The starting design was a 64-residue minibinder set against a leucine-rich repeat domain-containing protein from Flavobacteriaceae. All the complexes described here were modelled, so every binding outcome is a prediction rather than a measurement.

Target sequence: MKTKLLLLLLFANFAIYAQYTNIPDNNFENKLIALGLDSGTPDNQVLTSNIDKLTSIDISNSSITDLTGIQNFVSLKILICNNNPLATLDISKNTALQYLYCHYNTLTTLDLSMNTALKFLYCRSNQLTSLDVSNNTALENLDFQSNSLTTLDLSNNIVLTDLGSSFNLLTTLNVSKKGFEKFILR

Starting binder: MILHFPEDVQLLGLKRDPEENKLYLYLMDKDGKKYYVEIDLSDDDDDEEVEISPDDEPFEEEPE

The predicted pose of the binder on its target:
Amino acid sequence: MKTKLLLLLLFANFAIYAQYTNIPDNNFENKLIALGLDSGTPDNQVLTSNIDKLTSIDISNSSITDLTGIQNFVSLKILICNNNPLATLDISKNTALQYLYCHYNTLTTLDLSMNTALKFLYCRSNQLTSLDVSNNTALENLDFQSNSLTTLDLSNNIVLTDLGSSFNLLTTLNVSKKGFEKFILR
Amino acid sequence: MILHFPEDVQLLGLKRDPEENKLYLYLMDKDGKKYYVEIDLSDDDDDEEVEISPDDEPFEEEPE
């Protein structure tokens, strides 16, 4: 009986603590304040309950260099982060993403291995030399114009219908013929 | 299917209609002329390699 009461009190104390997400980039936090997701002057954090059910965010054109904190936006389906000086983008926790607009950044790599729901990828005007989309089997549209790819393997992207590829170094492209067969209804 | 592009041809993009057994490649030659090539996908030879050549007679289309 006393042990159950002590455990209940410990759980009650835990439940009253607010959870905060660290936002070390002031430009990112200022954008969250402007969107009404954070308040006051920048304190390098945002209340997690303000952002963890958000399904769409536009943080484009915001001079953001560090998207640390994005990992707690766990419900995002749409991320618009174009026109920032991002050198890296870690979206490995954003597993619900369907639309990624990360064009006009300075990305040299982009790890999409956890983004298996991705339908639209616009990564135009970065510095990518490779792009692995083998896990992105729902991908319908890919724009990787103005990068430095020499090859691209789309053999697993059987629902891809539109590709934007200008201003790369492509010598080969691997495309599956199977993706243009209709699903046989059974 | 592996598509090979020579140095004087740039792939601008592709389009694939789910209703069609065709792949449309949008290309640009060394002079900046834009054109497209249709590739028939009705055979299931995914091991096919296709050399894209300026000597082919591609369909021409002005870009919008």
């Amino acid at each position: 009986m006393k042990t159950k009461l002590l455990l209940l009190l410990l759980f009650a104390n835990f439940a009253i603590y607010a959870q905060y997400t660290n936002i070390p980039d002031n430009n990112f936090e200022n954008k969250l304040i402007a969107l009404g997701l954070d308040s006051g002057t920048p304190d390098n954090q945002v209340l997690t309950s303000n952002i963890d059910k958000l399904t769409s965010i536009d943080i484009s054109n915001s001079s953001i260099t560090d998207l640390t904190g994005i990992q707690n936006f766990v419900s995002l389906k749409i991320l618009i982060c174009n026109n920032n000086p991002l050198a890296t983008l870690d979206i490995s926790k954003n597993t619900a993403l369907q639309y990624l607009y990360c064009h006009y950044n300075t990305l040299t790599t982009l790890d999409l291995s956890m983004n298996t729901a991705l339908k639209f990828l616009y990564c135009r005007s970065n510095q990518l030399t490779s792009l692995d989309v083998s896990n992105n089997t729902a991908l319908e549209n890919l724009d990787f114009q103005s990068n430095s790819l020499t090859t691209l393997d789309l053999s697993n992207n059987i629902v891809l219908t539109d590709l934007g590829s200008s201003f790369n170094l492509l010598t080969t492209l691997n495309v599956s013929k199977k993706g243009f067969e209709k699903f046989i209804l059974r | 299917m592996i598509l090979h592009f020579p140095e004087d041809v740039q792939l601008l993009g592709l389009k694939r209609d789910p209703e069609e057994n065709k792949l449309y490649l949008y290309l640009m030659d060394k002079d900046g002329k834009k054109y497209y090539v249709e590739i028939d996908l009705s055979d299931d030879d995914d091991d096919e390699e296709v050399e894209i050549s300026p000597d082919d007679e591609p369909f021409e289309e002005e870009p919008e």

The binder gripped the target's C-terminal region, and below, residues numbered above 150 are the target's and the rest the binder's. Its first strand and the adjoining F5 paired backbone to backbone with T171, L173 and V175. Its second strand did the same with T161, L163, S165 and S166. An acidic loop lay beside the target's K177, which formed salt bridges with D43 and E48. This was the first working design, against which mutants were judged until one replaced it.

The first mutant, L12Q, changed a second-strand leucine that bonded to S165 and S166 through its backbone. In this variant, the predicted interaction with the target was weakened. Glutamine kept those bonds and added one to S166, but K15 lost its salt bridge to D162 and L41 its packing on K177. These changes offered no clear explanation, and leucine stayed.

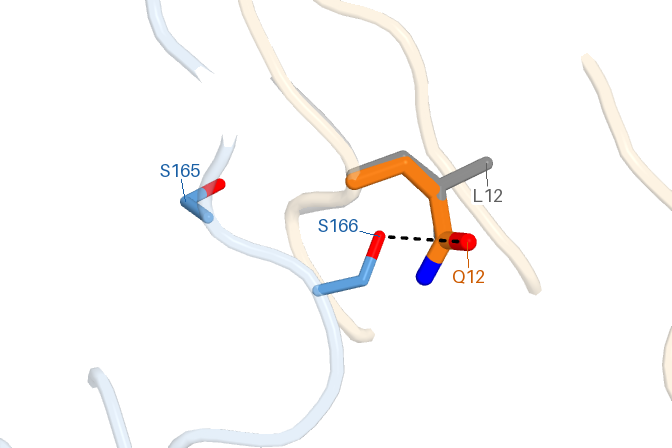
L12Q beside target S165 and S166, with the old side chain gray, the new one orange and target residues blue. Dashes in these pictures mark polar contacts in a single prediction; the text follows the consensus of the predictions, so the two can differ.

Next came Q10M+D17T+D45E. Q10 had hydrogen-bonded to the backbone of F167, D17 had no lasting contact, and D45 only grazed K177. Relative to the working design, the mutant weakened the modelled association. M10 rested against S166 and F167, while the other two positions gained nothing. Trading a hydrogen bond for packing may have been costly, though no mutation was tested alone.

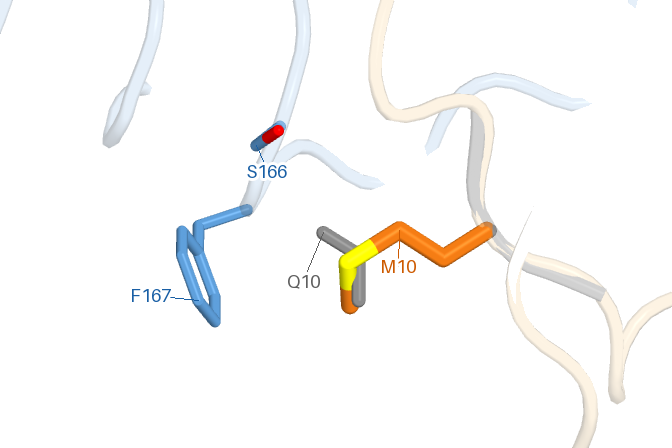
Q10M with target S166 and F167.

L11E+L12V+D43Q altered L11, which lay against S165, the backbone-paired L12, and D43, a salt-bridge partner of K177. The bottom line was much poorer predicted binding. No reliable pose emerged. A new charge near the target's leucines and a lost charge near K177 were both plausible causes.

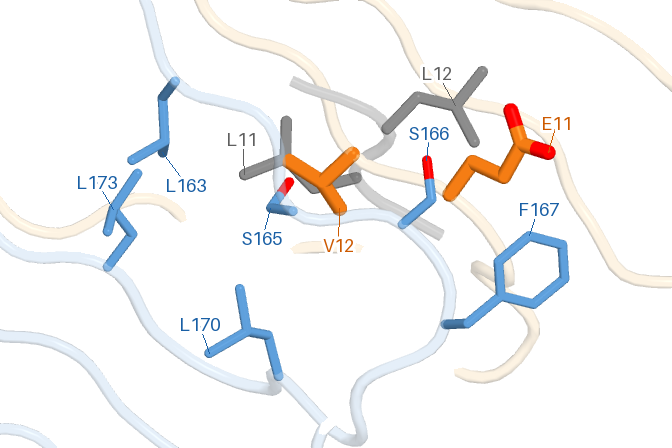
L12V and L11E overlaid on the working design's pose, with target L163, S165, S166, L170 and L173.

L11T changed only the leucine that packed on S165 and bonded to it through the backbone. The computed interaction was weakened. Threonine added hydrogen bonds to S165 and S166 and touched L170, but L12 lost a bond to S165 and K15 its salt bridge. A larger nonpolar side chain may seat this strand better, whatever extra bonds a polar one offers.

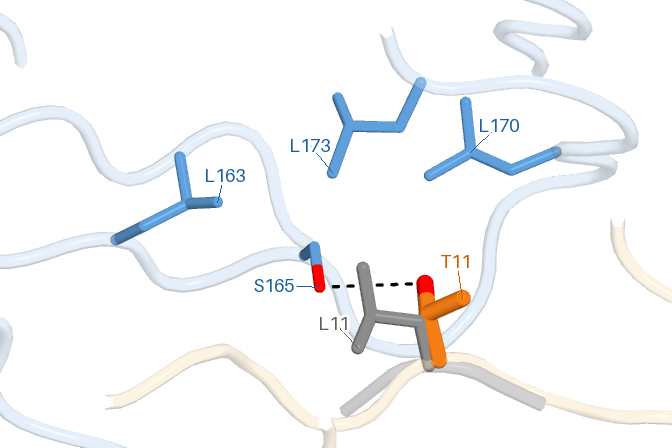
L11T among target L163, S165, L170 and L173.

In H4Q+G13S+L23W, H4 had leaned on T172, G13 had bonded to S165 through its backbone, and L23 had brushed V175. Together these mutations greatly weakened the predicted association, leaving no dependable pose. Adding a side chain at 13 or bulk at 23 could have crowded the interface, but the effects could not be separated.

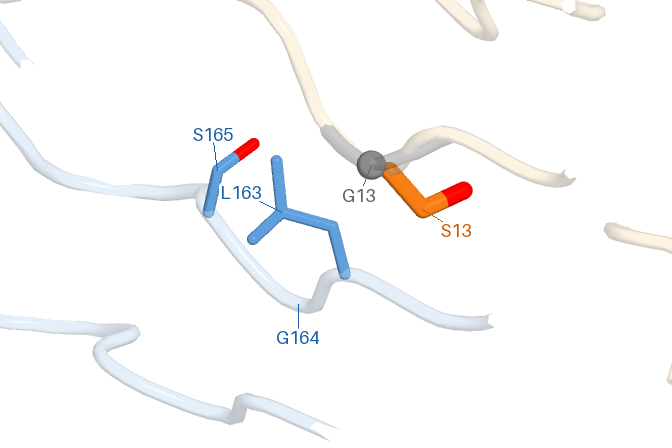
G13S next to target L163, G164 and S165.

L3G+D17G+D43E replaced L3, which paired with and packed on L173, along with the non-contacting D17 and the salt-bridging D43. The verdict was far poorer expected binding, with no credible placement on the target. Glycine removes packing and makes strands more flexible, so either glycine might have contributed.

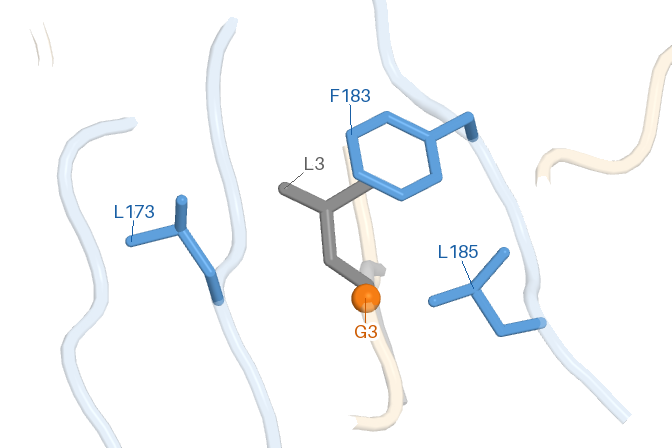
L3G with target L173, F183 and L185.

D45W put a large aromatic residue where aspartate had only skimmed K177. In this variant, the modelled interaction was weakened. W45 bonded to K177 through its backbone and R16 reached the backbone of K178. However, D43 lost its salt bridge, L41 its packing on K177 and D46 its packing on S176, suggesting that the bulky ring disturbed the loop.

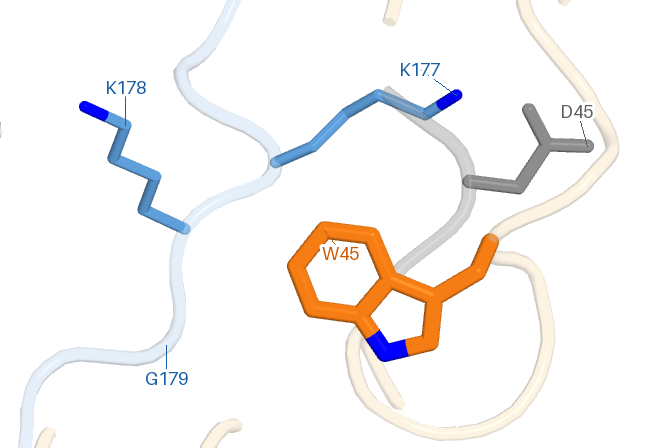
D45W near target K177, K178 and G179.

L14P changed a second-strand leucine that both paired with L163 and packed against it. Compared with the working design, it weakened the predicted association. Proline touched L163, F180 and F183, but the binder shifted, and backbone pairing was lost at both 14 and 12. Proline has no backbone NH to donate, which probably explains the broken pairing.

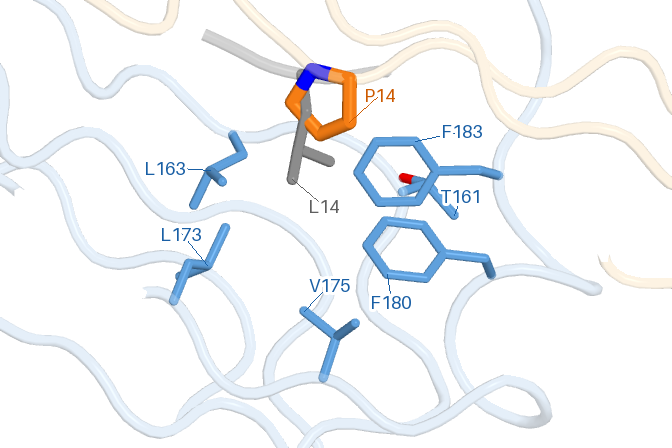
L14P among target T161, L163, L173, V175, F180 and F183.

R16H replaced an arginine that paired with T161, packed on T161 and F180, and hydrogen-bonded to the backbone of S176. The result was much poorer predicted binding, and the binder found no convincing pose. Histidine is shorter and mostly uncharged, so it probably could not bridge from the strand to the target's loop as arginine had.

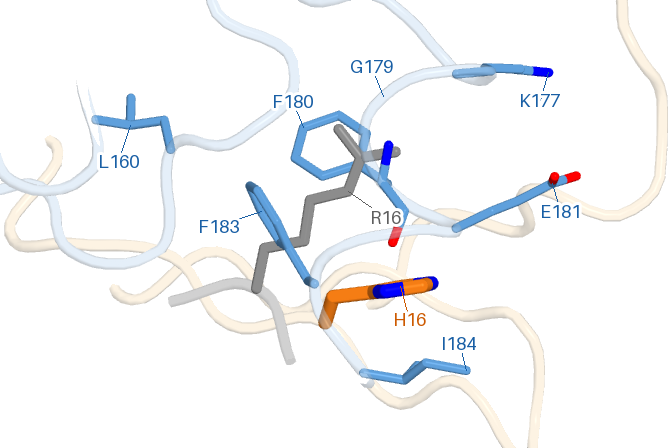
R16H with target L160, K177, G179, F180 and E181.

L14F returned to the leucine that paired with and lay against L163. In this variant, the predicted interaction was strengthened. Phenylalanine kept the backbone pairing and packed on L154, L160, L163 and L173. Its ring apparently filled this hydrophobic patch more completely, outweighing the loss of the K15 salt bridge and of R16's packing on F180. L14F became the working design.

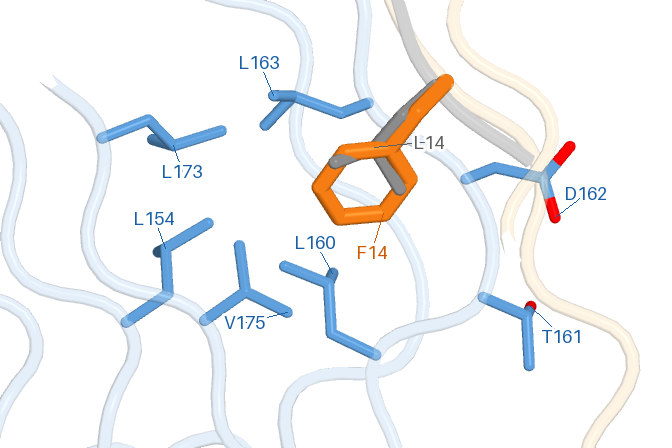
L14F among target L154, L160, L163, L173 and V175.

N21E changed a third-strand residue with no persistent target contact. It did not appreciably alter the computed association. Glutamate found no steady partner either, which likely explains the indifference, and the mutation was not kept.

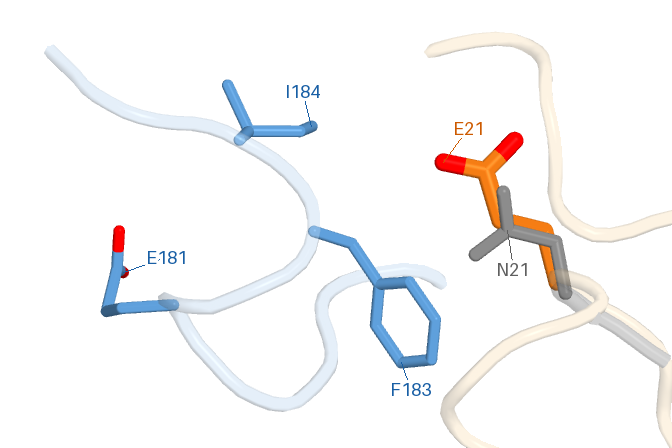
N21E with target E181, F183 and I184.

L3I swapped the leucine that paired with and packed on L173 for its isomer. Predicted binding was essentially unaffected. Isoleucine held the backbone pairing, though not the side-chain packing, hinting that the pairing mattered more. Leucine stayed.

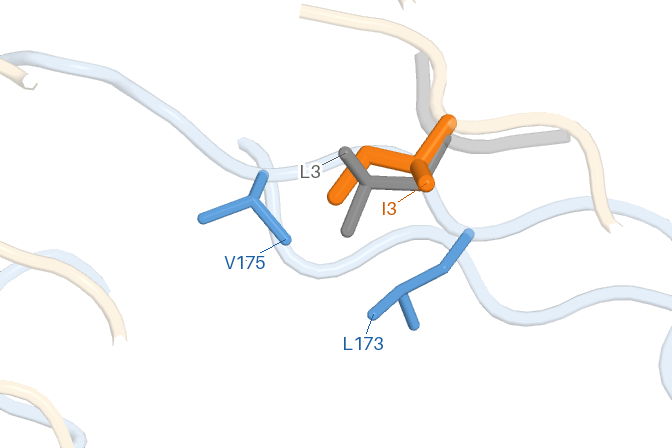
L3I beside target L173 and V175.

L41I made the same exchange in a loop residue that rested on K177. The modelled interaction was preserved. I41 packed on K177 too, as might be expected of so similar a side chain. The K15 salt bridge returned without evident benefit, and the working design stood.

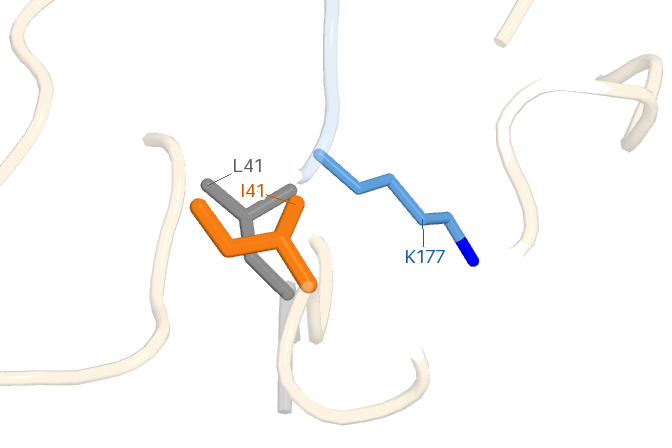
L41I with target K177.

L12N+N21E+L23M involved the backbone contacts of L12 with S165 and S166, the uninvolved N21, and the faint touch of L23 on V175. The combination left the predicted association about the same and was not adopted. N12 kept the strand pairing and hydrogen-bonded to S166, E21 stayed free, and M23 still only brushed V175. As with glutamine, a new bond from position 12 brought no net gain.

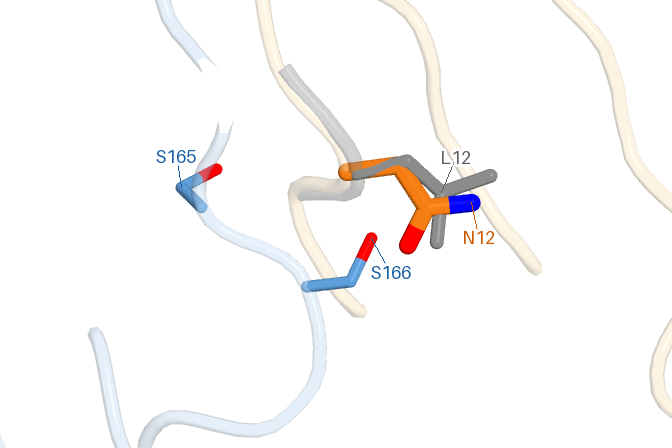
L12N with target S165 and S166.

In R16M+D44E+E48Y, R16 had paired with T161 and bonded to the backbones of S176 and K177, D44 had grazed K178, and E48 had formed a salt bridge with K177. The upshot was far poorer predicted binding. M16 kept only the pairing, Y48 had no lasting contact, and D43's salt bridge vanished too. A backbone bond from E44 to K177 and new packing by N21 and L23 did not compensate. Losing the polar hold on the target's loop was the likely cause, consistent with R16H, though the blame could not be divided.

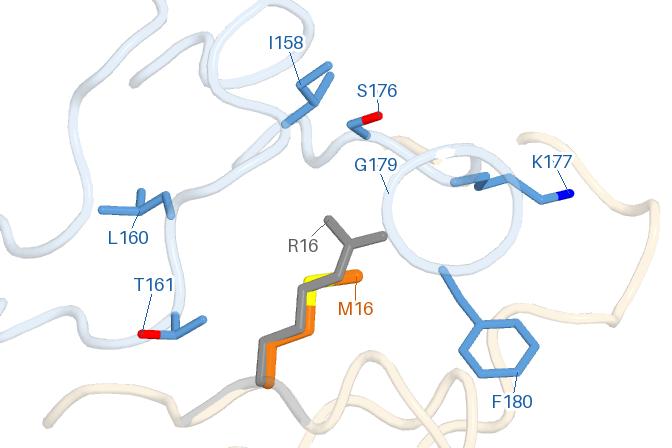
R16M with target L160, T161, S176, K177 and F180.

M1Q changed the first residue, which bonded to N174 and V175 through its backbone and packed on K177. The computed interaction was weakened. Glutamine kept these contacts and added packing on V175, but R16, D43 and D46 all lost polar contacts with K177. Methionine may have helped hold that lysine in place for its other partners.

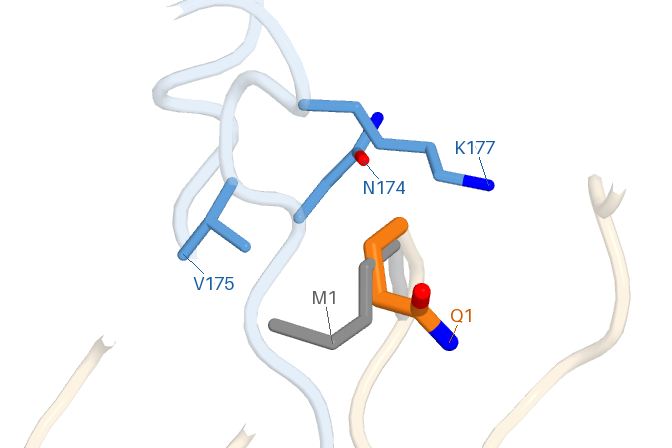
M1Q beside target N174, V175 and K177.

I2T+D45N+D46E altered I2, which packed on T172 and N174, D45, which hardly met K177, and D46, which lay on S176 and bonded to the backbone of K177. Relative to the working design, this strengthened the predicted association. T2 still packed on T172 and now hydrogen-bonded to N174, and N45 bonded to K177 through its backbone. E46 kept the aspartate's contacts while adding a hydrogen bond to S176 and packing on K177. Threonine's hydroxyl and glutamate's longer reach plausibly suited this polar surface, but no single mutation could be credited. All three entered the working design.

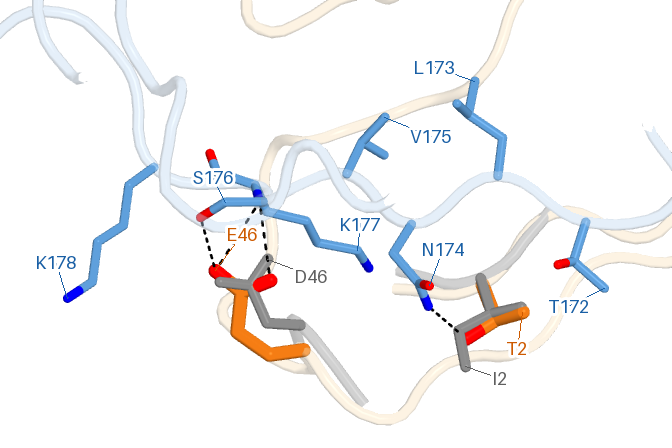
D46E and I2T with target T172, N174, S176 and K177.

L3I was tried again in this background, where leucine still paired with and packed on L173. Expected binding was again about the same. This time isoleucine kept both contacts, suggesting that either aliphatic residue could serve, and leucine was retained.

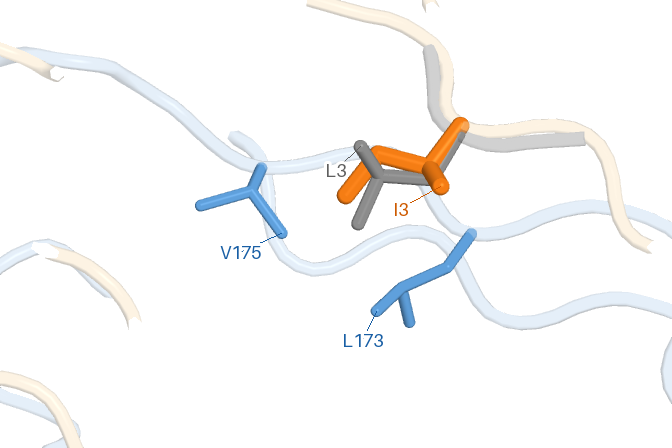
L3I in the updated design, with target L173 and V175.

The best design overall was therefore I2T+L14F+D45N+D46E. It had a confidently modelled interface and was predicted to bind far better than the starting design.

Final binder: MTLHFPEDVQLLGFKRDPEENKLYLYLMDKDGKKYYVEIDLSDDNEDEEVEISPDDEPFEEEPE

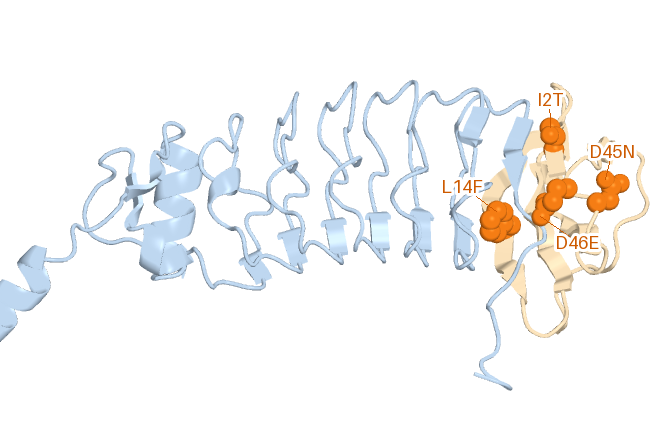
The final complex, with the target pale blue, the binder pale orange and the mutated side chains as orange spheres.

For this target, the predictions favored intact backbone pairing along both binder strands, from positions 1 to 5 and 12 to 16. Within that frame, they favored phenylalanine at 14 to cover the target's L154, L160, L163 and L173, and arginine at 16 to reach the backbone of S176 to K178. Methionine at 1 and leucine at 11 fared better than the polar replacements tried, while leucine and isoleucine were interchangeable at 3 and 41. Around N174, S176 and K177, the models favored polar partners: T2, N45 and E46 as a set, alongside the retained acidic residues at 43 and 48.

The predictions argued against proline at 14, histidine at 16 and tryptophan at 45. Glycine at 3 and serine at 13 warranted caution, although each was seen only alongside other mutations. Extra hydrogen bonds at 11 or 12 brought no predicted gain, and mutants that loosened the polar network around K177 fared worse.